Designing a minibinder against a GatB/YqeY domain

An arginine stands on one of the target's helices, between a patch of methionine and leucine and a stretch of small, mostly nonpolar side chains. It marks the site used here on a GatB/YqeY domain-containing protein from Candidatus Nomurabacteria.

Target sequence: MLHEQVKNGVKEAMLAKDAGLLKARRNILAAFTNELVAQKRKPIESLSDEEALKVIERMVKKAKKAIEMFKQGGRADLVAEEEAEIKIFESYLSR

Starting binder, 75 residues: SKFSEELIDAYMKLLDIKLKIQEKVERLEEELREEEDDEEEEEEIEEELKNSKYLLIFLENLLNKFEIFLMEVIN

Predicted complex (target, then binder):
Amino acid sequence: MLHEQVKNGVKEAMLAKDAGLLKARRNILAAFTNELVAQKRKPIESLSDEEALKVIERMVKKAKKAIEMFKQGGRADLVAEEEAEIKIFESYLSR
Amino acid sequence: SKFSEELIDAYMKLLDIKLKIQEKVERLEEELREEEDDEEEEEEIEEELKNSKYLLIFLENLLNKFEIFLMEVIN
């Protein structure tokens, strides 16, 4: 289950000392929690893989919009951070 | 080391708690949007929401500090 894989992936990122991966996976988990609430589902439930993929897709779209704004503002540092995070999100979508 | 595993497990439990509080905040925000006919109920929801948001901020900061510490001590 993708939802559980992302959660276990937080532990894996910590063990690998990969701060960017840790941050991205924590962000995905937060978005999954918000989705469960939006669907009025119980807090102990997990999203289906289809639901989880749709959440991640929305996160990619939002991040791409943020990149365009950072580019217009001349913030190459923020662009680089967001691009790195998008690559992590997209790694779950290659199916 | 075995302390590293125990510390990571403690971090994961703290993350679970933070996610539960985040869920509570989101649920209370939804309830507030839906509850507009009862001013006493709105005030009760707003007070609990304020307290839960303070707790969520505290937990997020605690997790961030814990992460920095763990990445320094894990082999």

Every structure was predicted, and every verdict on binding was computed from those structures rather than measured.

That arginine, target R26, was met by E60, L63, N64 and E67 on the binder's second helix, which continued toward target M14. The binder's first helix ran from target K7 and K11 past L29 and A30 to V37. A script chose the substitutions, all of them in the binder. Each mutant was built from, and compared with, the best design so far, called the reference.

1. The mutant combining E23M, L63F and E67R was expected to reduce affinity greatly. In the reference, binder E23 lay against target V37 and P43, L63 against target R26, and E67 formed a salt bridge with R26. The mutant could not be placed reliably, so its contacts were unknown. An arginine facing an arginine was a plausible cause, but the substitutions could not be separated.

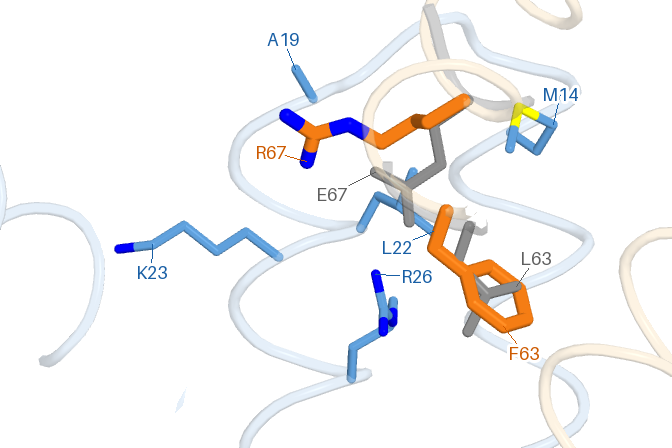
E67R and L63F laid onto the earlier design's pose near target M14, L22 and R26, with old side chains gray, new ones orange and target residues blue. The close-ups each come from a single predicted structure, whose polar contacts are dashed; only those that persist from model to model count as bonds in the text.

2. E26T with D37E was expected to enhance affinity. On the first helix, binder E26 had rested on target N34 and V37; threonine stayed against V37 and hydrogen-bonded to N34. Its methyl and hydroxyl groups suit such a mixed surface. Loop position 37 of the binder made no lasting contact in either form, which favored threonine as the explanation without proving it. This mutant became the reference.

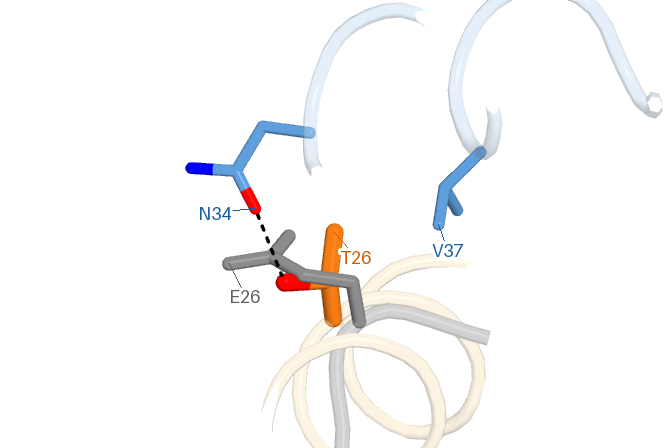
E26T beside target N34 and V37.

3. Pairing L19D with E67A brought a large expected reduction in affinity. Binder L19 had sat against target L29, whereas aspartate only grazed target T33, P43 and I44. Alanine at 67 gave up the salt bridge to target R26 and scarcely reached M14. Other contacts shifted too, and binder Q22 lost its hydrogen bond to the backbone of target A30. Either the lost nonpolar contact or the lost charge pair could have been costly.

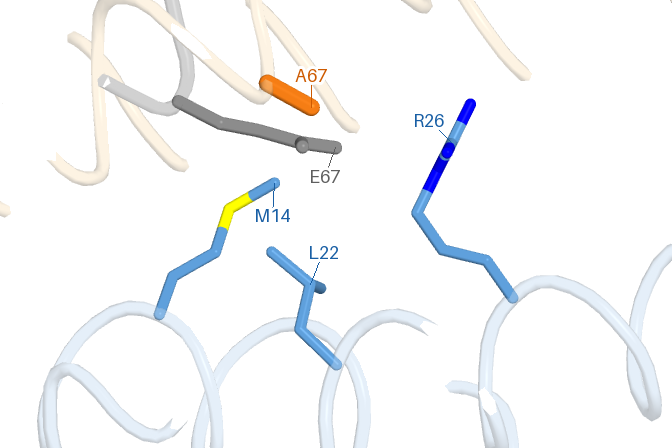
E67A with target M14, L22 and R26.

4. I8P and E67L together were expected to reduce affinity sharply. Binder I8 had lain against target K11 and L15, and no trustworthy binding arrangement emerged for the mutant. Proline may have distorted the first helix, while leucine could not replace the charge that E67 offered target R26.

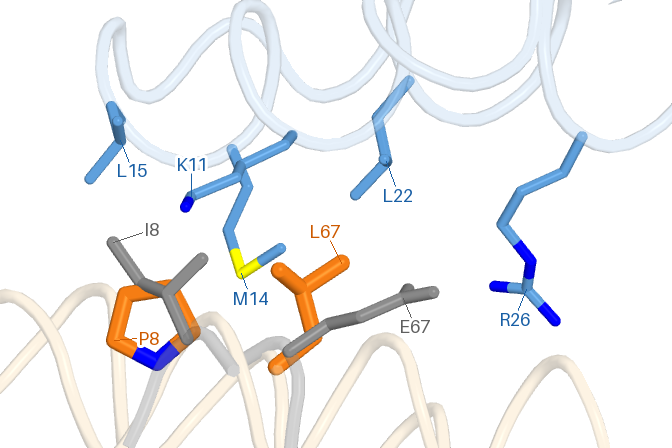
I8P and E67L near target K11, M14, L15, L22 and R26.

5. T26K left the expected affinity about the same. Lysine rested on target N34 and V37 without threonine's hydrogen bond, so that bond appeared dispensable. If this position drove the gain in mutant 2, removing the glutamate may have mattered more. The reference kept threonine.

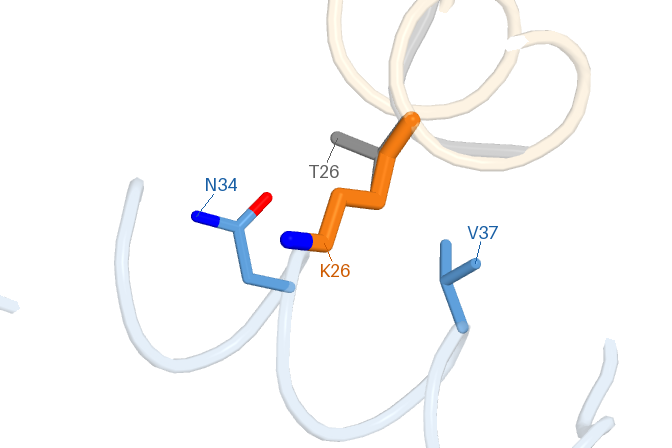
T26K against target N34 and V37.

6. D16P alone was expected to reduce affinity greatly. Binder D16 had formed a salt bridge with target K7, and the mutant's position on the target was too uncertain to read. Proline removes the charge and also lacks the backbone NH that a helix needs, so the result could not establish the value of the salt bridge itself.

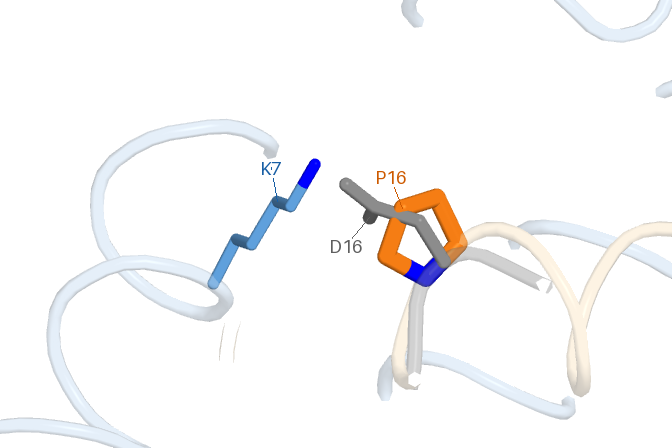
D16P laid onto the earlier design's pose beside target K7.

7. For E67R on its own, the expectation was reduced affinity. Arginine still lay against target M14 and L22, but the salt bridge to target R26 was gone, as was the hydrogen bond from binder N64 to R26. A long side chain evidently could supply the packing, which suggested that glutamate's negative charge was what counted. The loss was smaller than in mutant 1, whose other substitutions probably added to the damage.

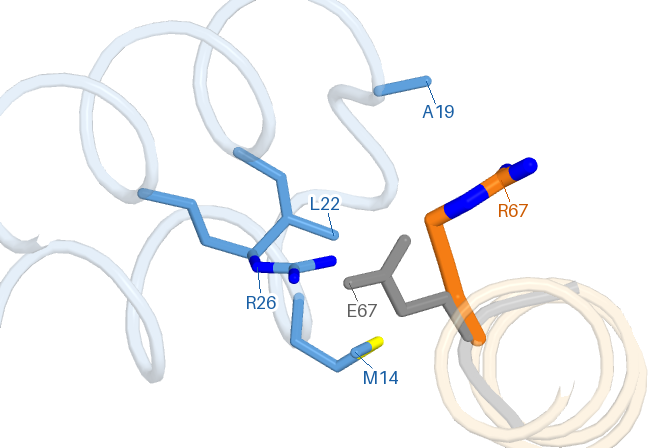
E67R among target M14, A19, L22 and R26.

8. The pair D9T and K18R was expected to reduce affinity. Threonine on the first helix lost the salt bridge from binder D9 to target K11. At binder position 18, arginine kept a positive charge close to target R26, as lysine had. The missing bridge was the more visible cause, although neither substitution was tested alone.

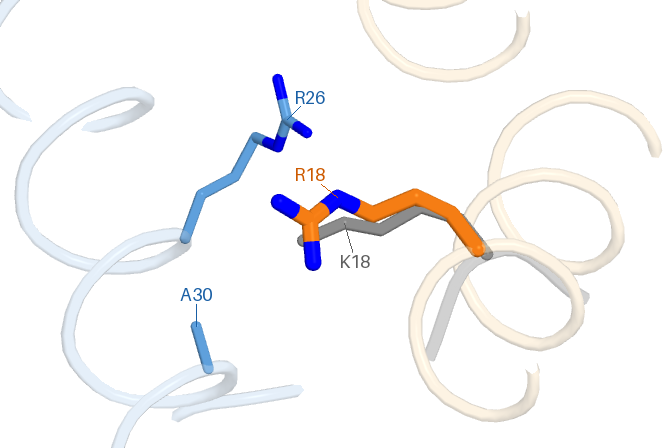
K18R near target R26 and A30.

9. K20M, Q22L and E30I, all on the first helix, were together expected to enhance affinity. Binder Q22 had hydrogen-bonded to target N34 and the backbone of A30; leucine gave up those bonds but stayed against A30 and T33, whose methyl groups suit a nonpolar partner. Binder I30 brushed target V37 and A38 where E30 had paired with target K40, and position 20 had no regular partner before or after. A more hydrophobic face may have outweighed the lost polar bonds, though no single substitution could be credited. The mutant became the reference.

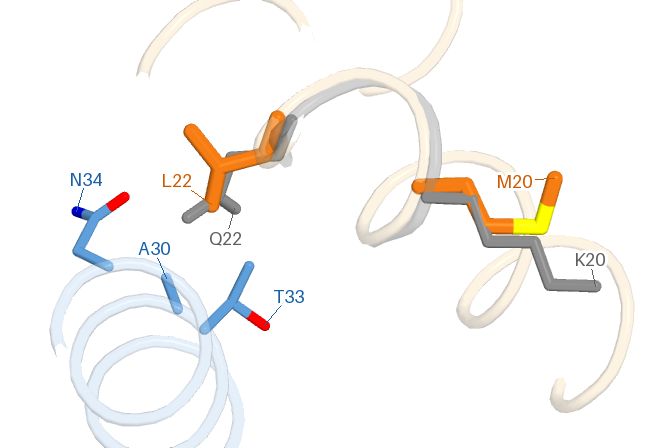
Q22L and K20M, with target A30, T33 and N34.

10. N75H made no appreciable difference to the expected affinity. Neither asparagine nor histidine at the binder's C-terminus held a contact with the target, and the substitution was not kept.

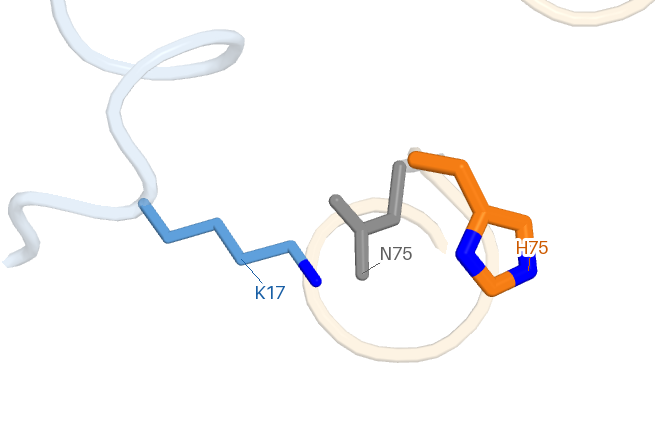
N75H near target K17.

11. A large reduction in affinity was expected from L19F with L63N. Phenylalanine kept the contact with target L29 and added A30, but asparagine no longer lay against target R26 as binder L63 had. Binder E60 and N64 also lost their bonds to R26. The leucine may have held the arginine in place for its polar partners, or the larger ring at 19 may have shifted the binder.

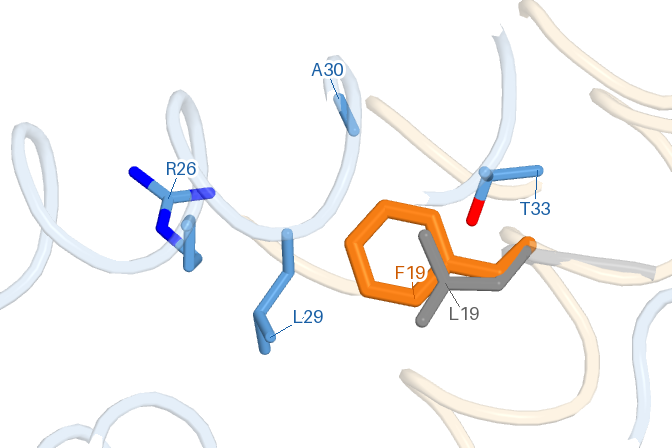
L19F with target R26, L29, A30 and T33.

12. E23A was expected to enhance affinity. Binder E23 had lain against target V37 and P43, and alanine touched only P43. Since no contact was gained, the benefit probably came from taking a carboxylate off a nonpolar surface, where it would shed water without finding a charged partner. This mutant became the reference.

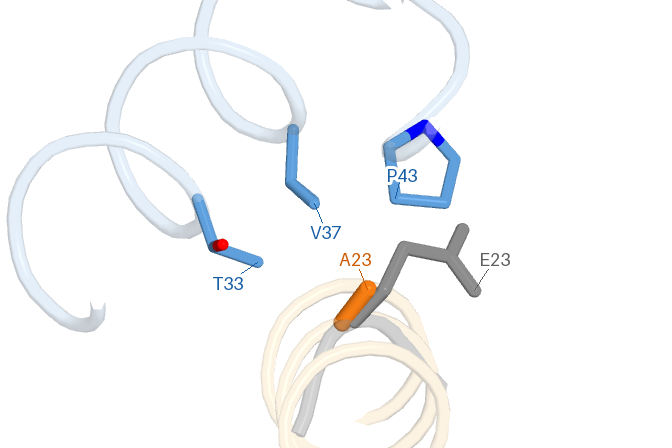
E23A near target T33, V37 and P43.

13. With L15I, T26F and R27K, the expected affinity was essentially unchanged. Binder positions 15 and 27 stayed only marginally in touch with the target. Phenylalanine spread over target N34, V37 and A38 but lost the hydrogen bond, and binder N64 lost its own bond to target R26. Gains and losses may have cancelled, and the reference stood.

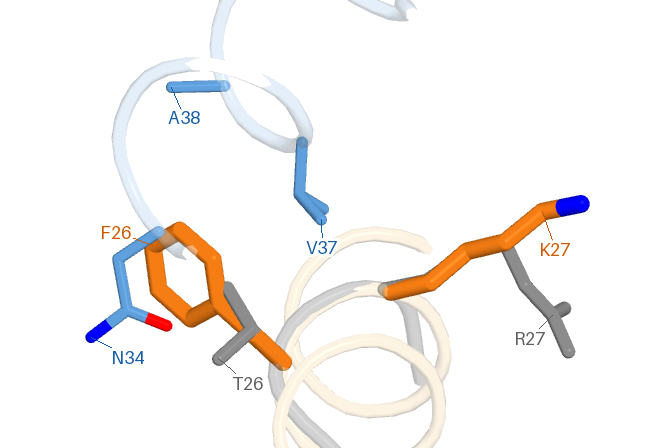
T26F and R27K beside target N34, V37 and A38.

14. I8W with Y11F was expected to reduce affinity. Tryptophan kept target K11 and M14 but lost L15, which binder I8 had also reached. Phenylalanine stayed on target M14 and added V10, while binder M12 slipped off target K11. The bulky tryptophan may have fitted poorly here, though the missing tyrosine hydroxyl could also have contributed.

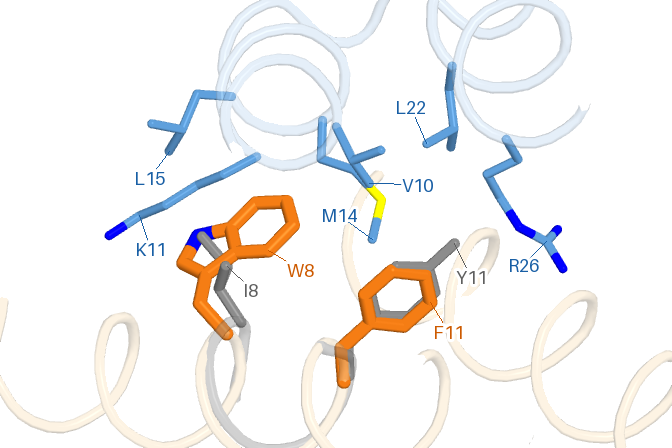
I8W and Y11F among target V10, K11, M14, L15, L22 and R26.

15. I8T was expected to leave affinity much as it was. Threonine, branched like isoleucine but smaller and more polar, reached the same target residues, K11, M14 and L15. The position apparently did not need a strongly hydrophobic side chain. Isoleucine stayed in the reference.

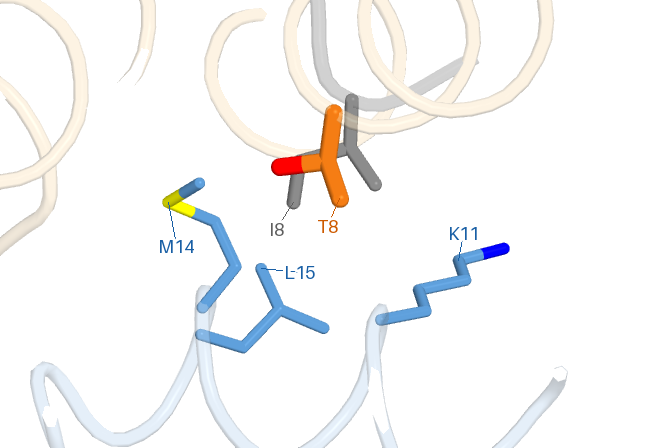
I8T against target K11, M14 and L15.

16. Combining I30V, L70K and M71G reduced the expected affinity by a wide margin. Binder M71, late in the second helix, had covered target M14, K17 and A19 and hydrogen-bonded to K17 through the backbone; glycine kept none of this. Lysine at 70 still lay on target M14, and valine at 30 lost only faint contacts. Binder I74 lost its backbone bond to target K17 as well. Glycine, which leaves a gap and weakens helices, was the likeliest cause, though it was not tested alone.

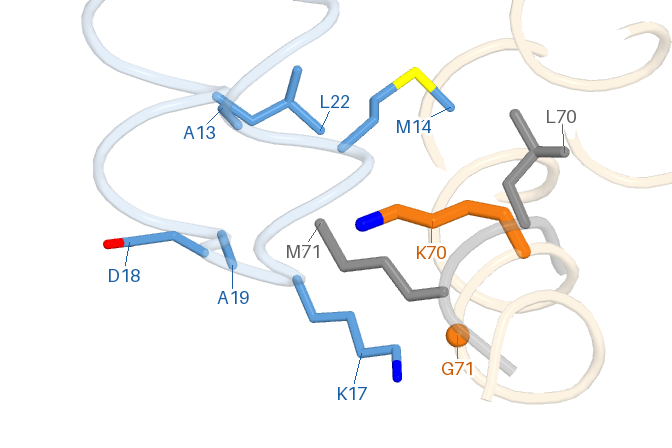
M71G and L70K near target M14, K17, A19 and L22.

17. N64D neither enhanced nor reduced the expected affinity to any clear degree. The hydrogen bond to target R26 became a salt bridge, while binder E67 packed less closely on that arginine. With binder E60 and E67 already paired to it, a further negative charge may have had little to add. The reference was retained.

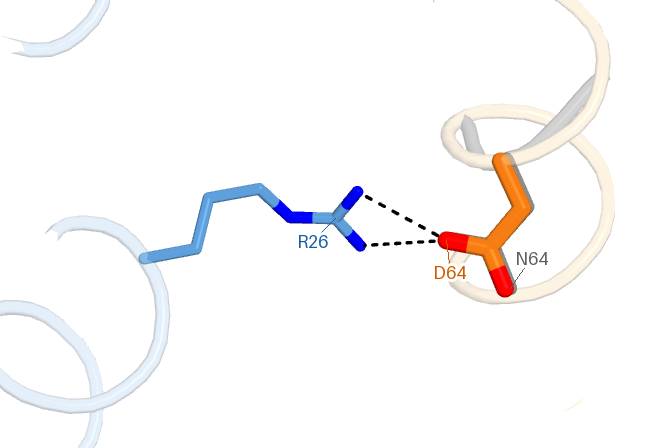
N64D beside target R26.

18. I8L with K13R gave about the same expected affinity as the reference. Leucine took over isoleucine's contacts with target K11, M14 and L15, and binder position 13 did not engage the target as lysine or arginine. Both substitutions preserved the original chemistry, and neither was carried forward.

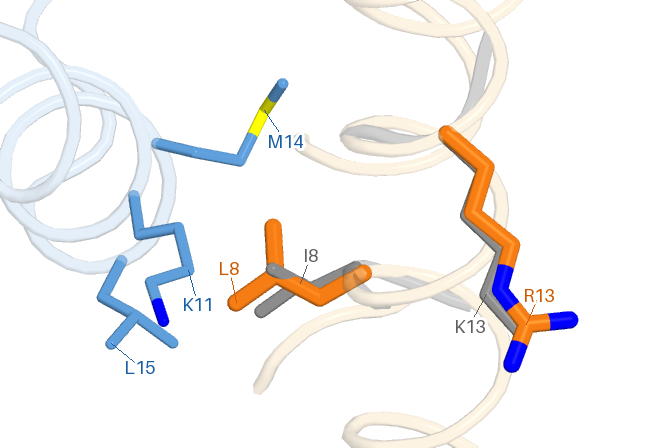
I8L and K13R, with target K11, M14 and L15.

19. For I8L alone, no real change in affinity was expected. Leucine again met target K11, M14 and L15, so the previous result was unlikely to have hidden opposing effects of its two substitutions. The reference stayed as it was.

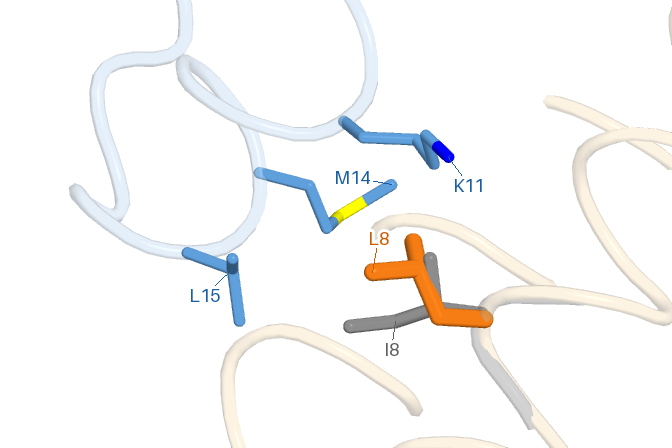
I8L against target K11, M14 and L15.

The best design was mutant 12, which carried K20M, Q22L, E23A, E26T, E30I and D37E. Its interface was predicted with confidence, and its expected affinity was far above that of the starting binder.

Final sequence: SKFSEELIDAYMKLLDIKLMILAKVTRLEIELREEEEDEEEEEEIEEELKNSKYLLIFLENLLNKFEIFLMEVIN

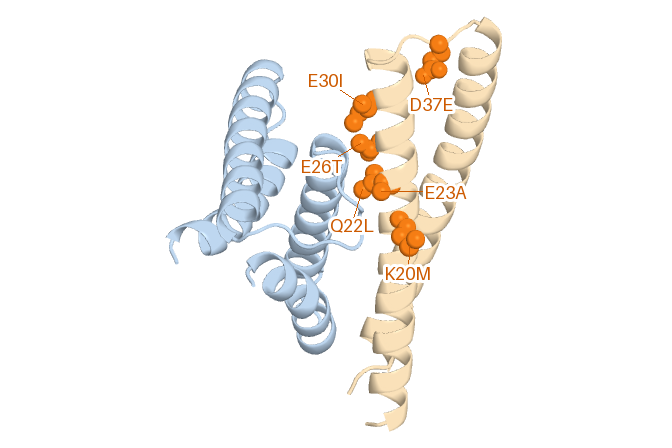
The final complex, with the target pale blue, the binder pale orange and the side chains that differ from the start as orange spheres.

The predictions favored a binder that surrounded target R26 with acidic side chains at 60 and 67, leucine at 63 and either asparagine or aspartate at 64. Every mutant that replaced E67 fared worse. Around target M14, they favored keeping the largely nonpolar cover of binder Y11, L70, M71 and I74, with a modest side chain at 8, where isoleucine, leucine and threonine all served. Target K7 and K11 appeared to suit the aspartates at binder positions 16 and 9, although neither salt bridge was cleanly tested.

Along target L29, A30, T33, V37 and P43, the predictions favored uncharged side chains: leucine at binder positions 19 and 22, and alanine at 23, the only gain traced to a single substitution. Position 26 accepted threonine, lysine or, alongside other changes, phenylalanine. The things to avoid were carboxylates on this mostly nonpolar stretch, positive charge at 67 and proline in the first helix. On the weaker evidence of combined substitutions, so were glycine at 71, asparagine at 63 and large aromatic rings at 8 or 19.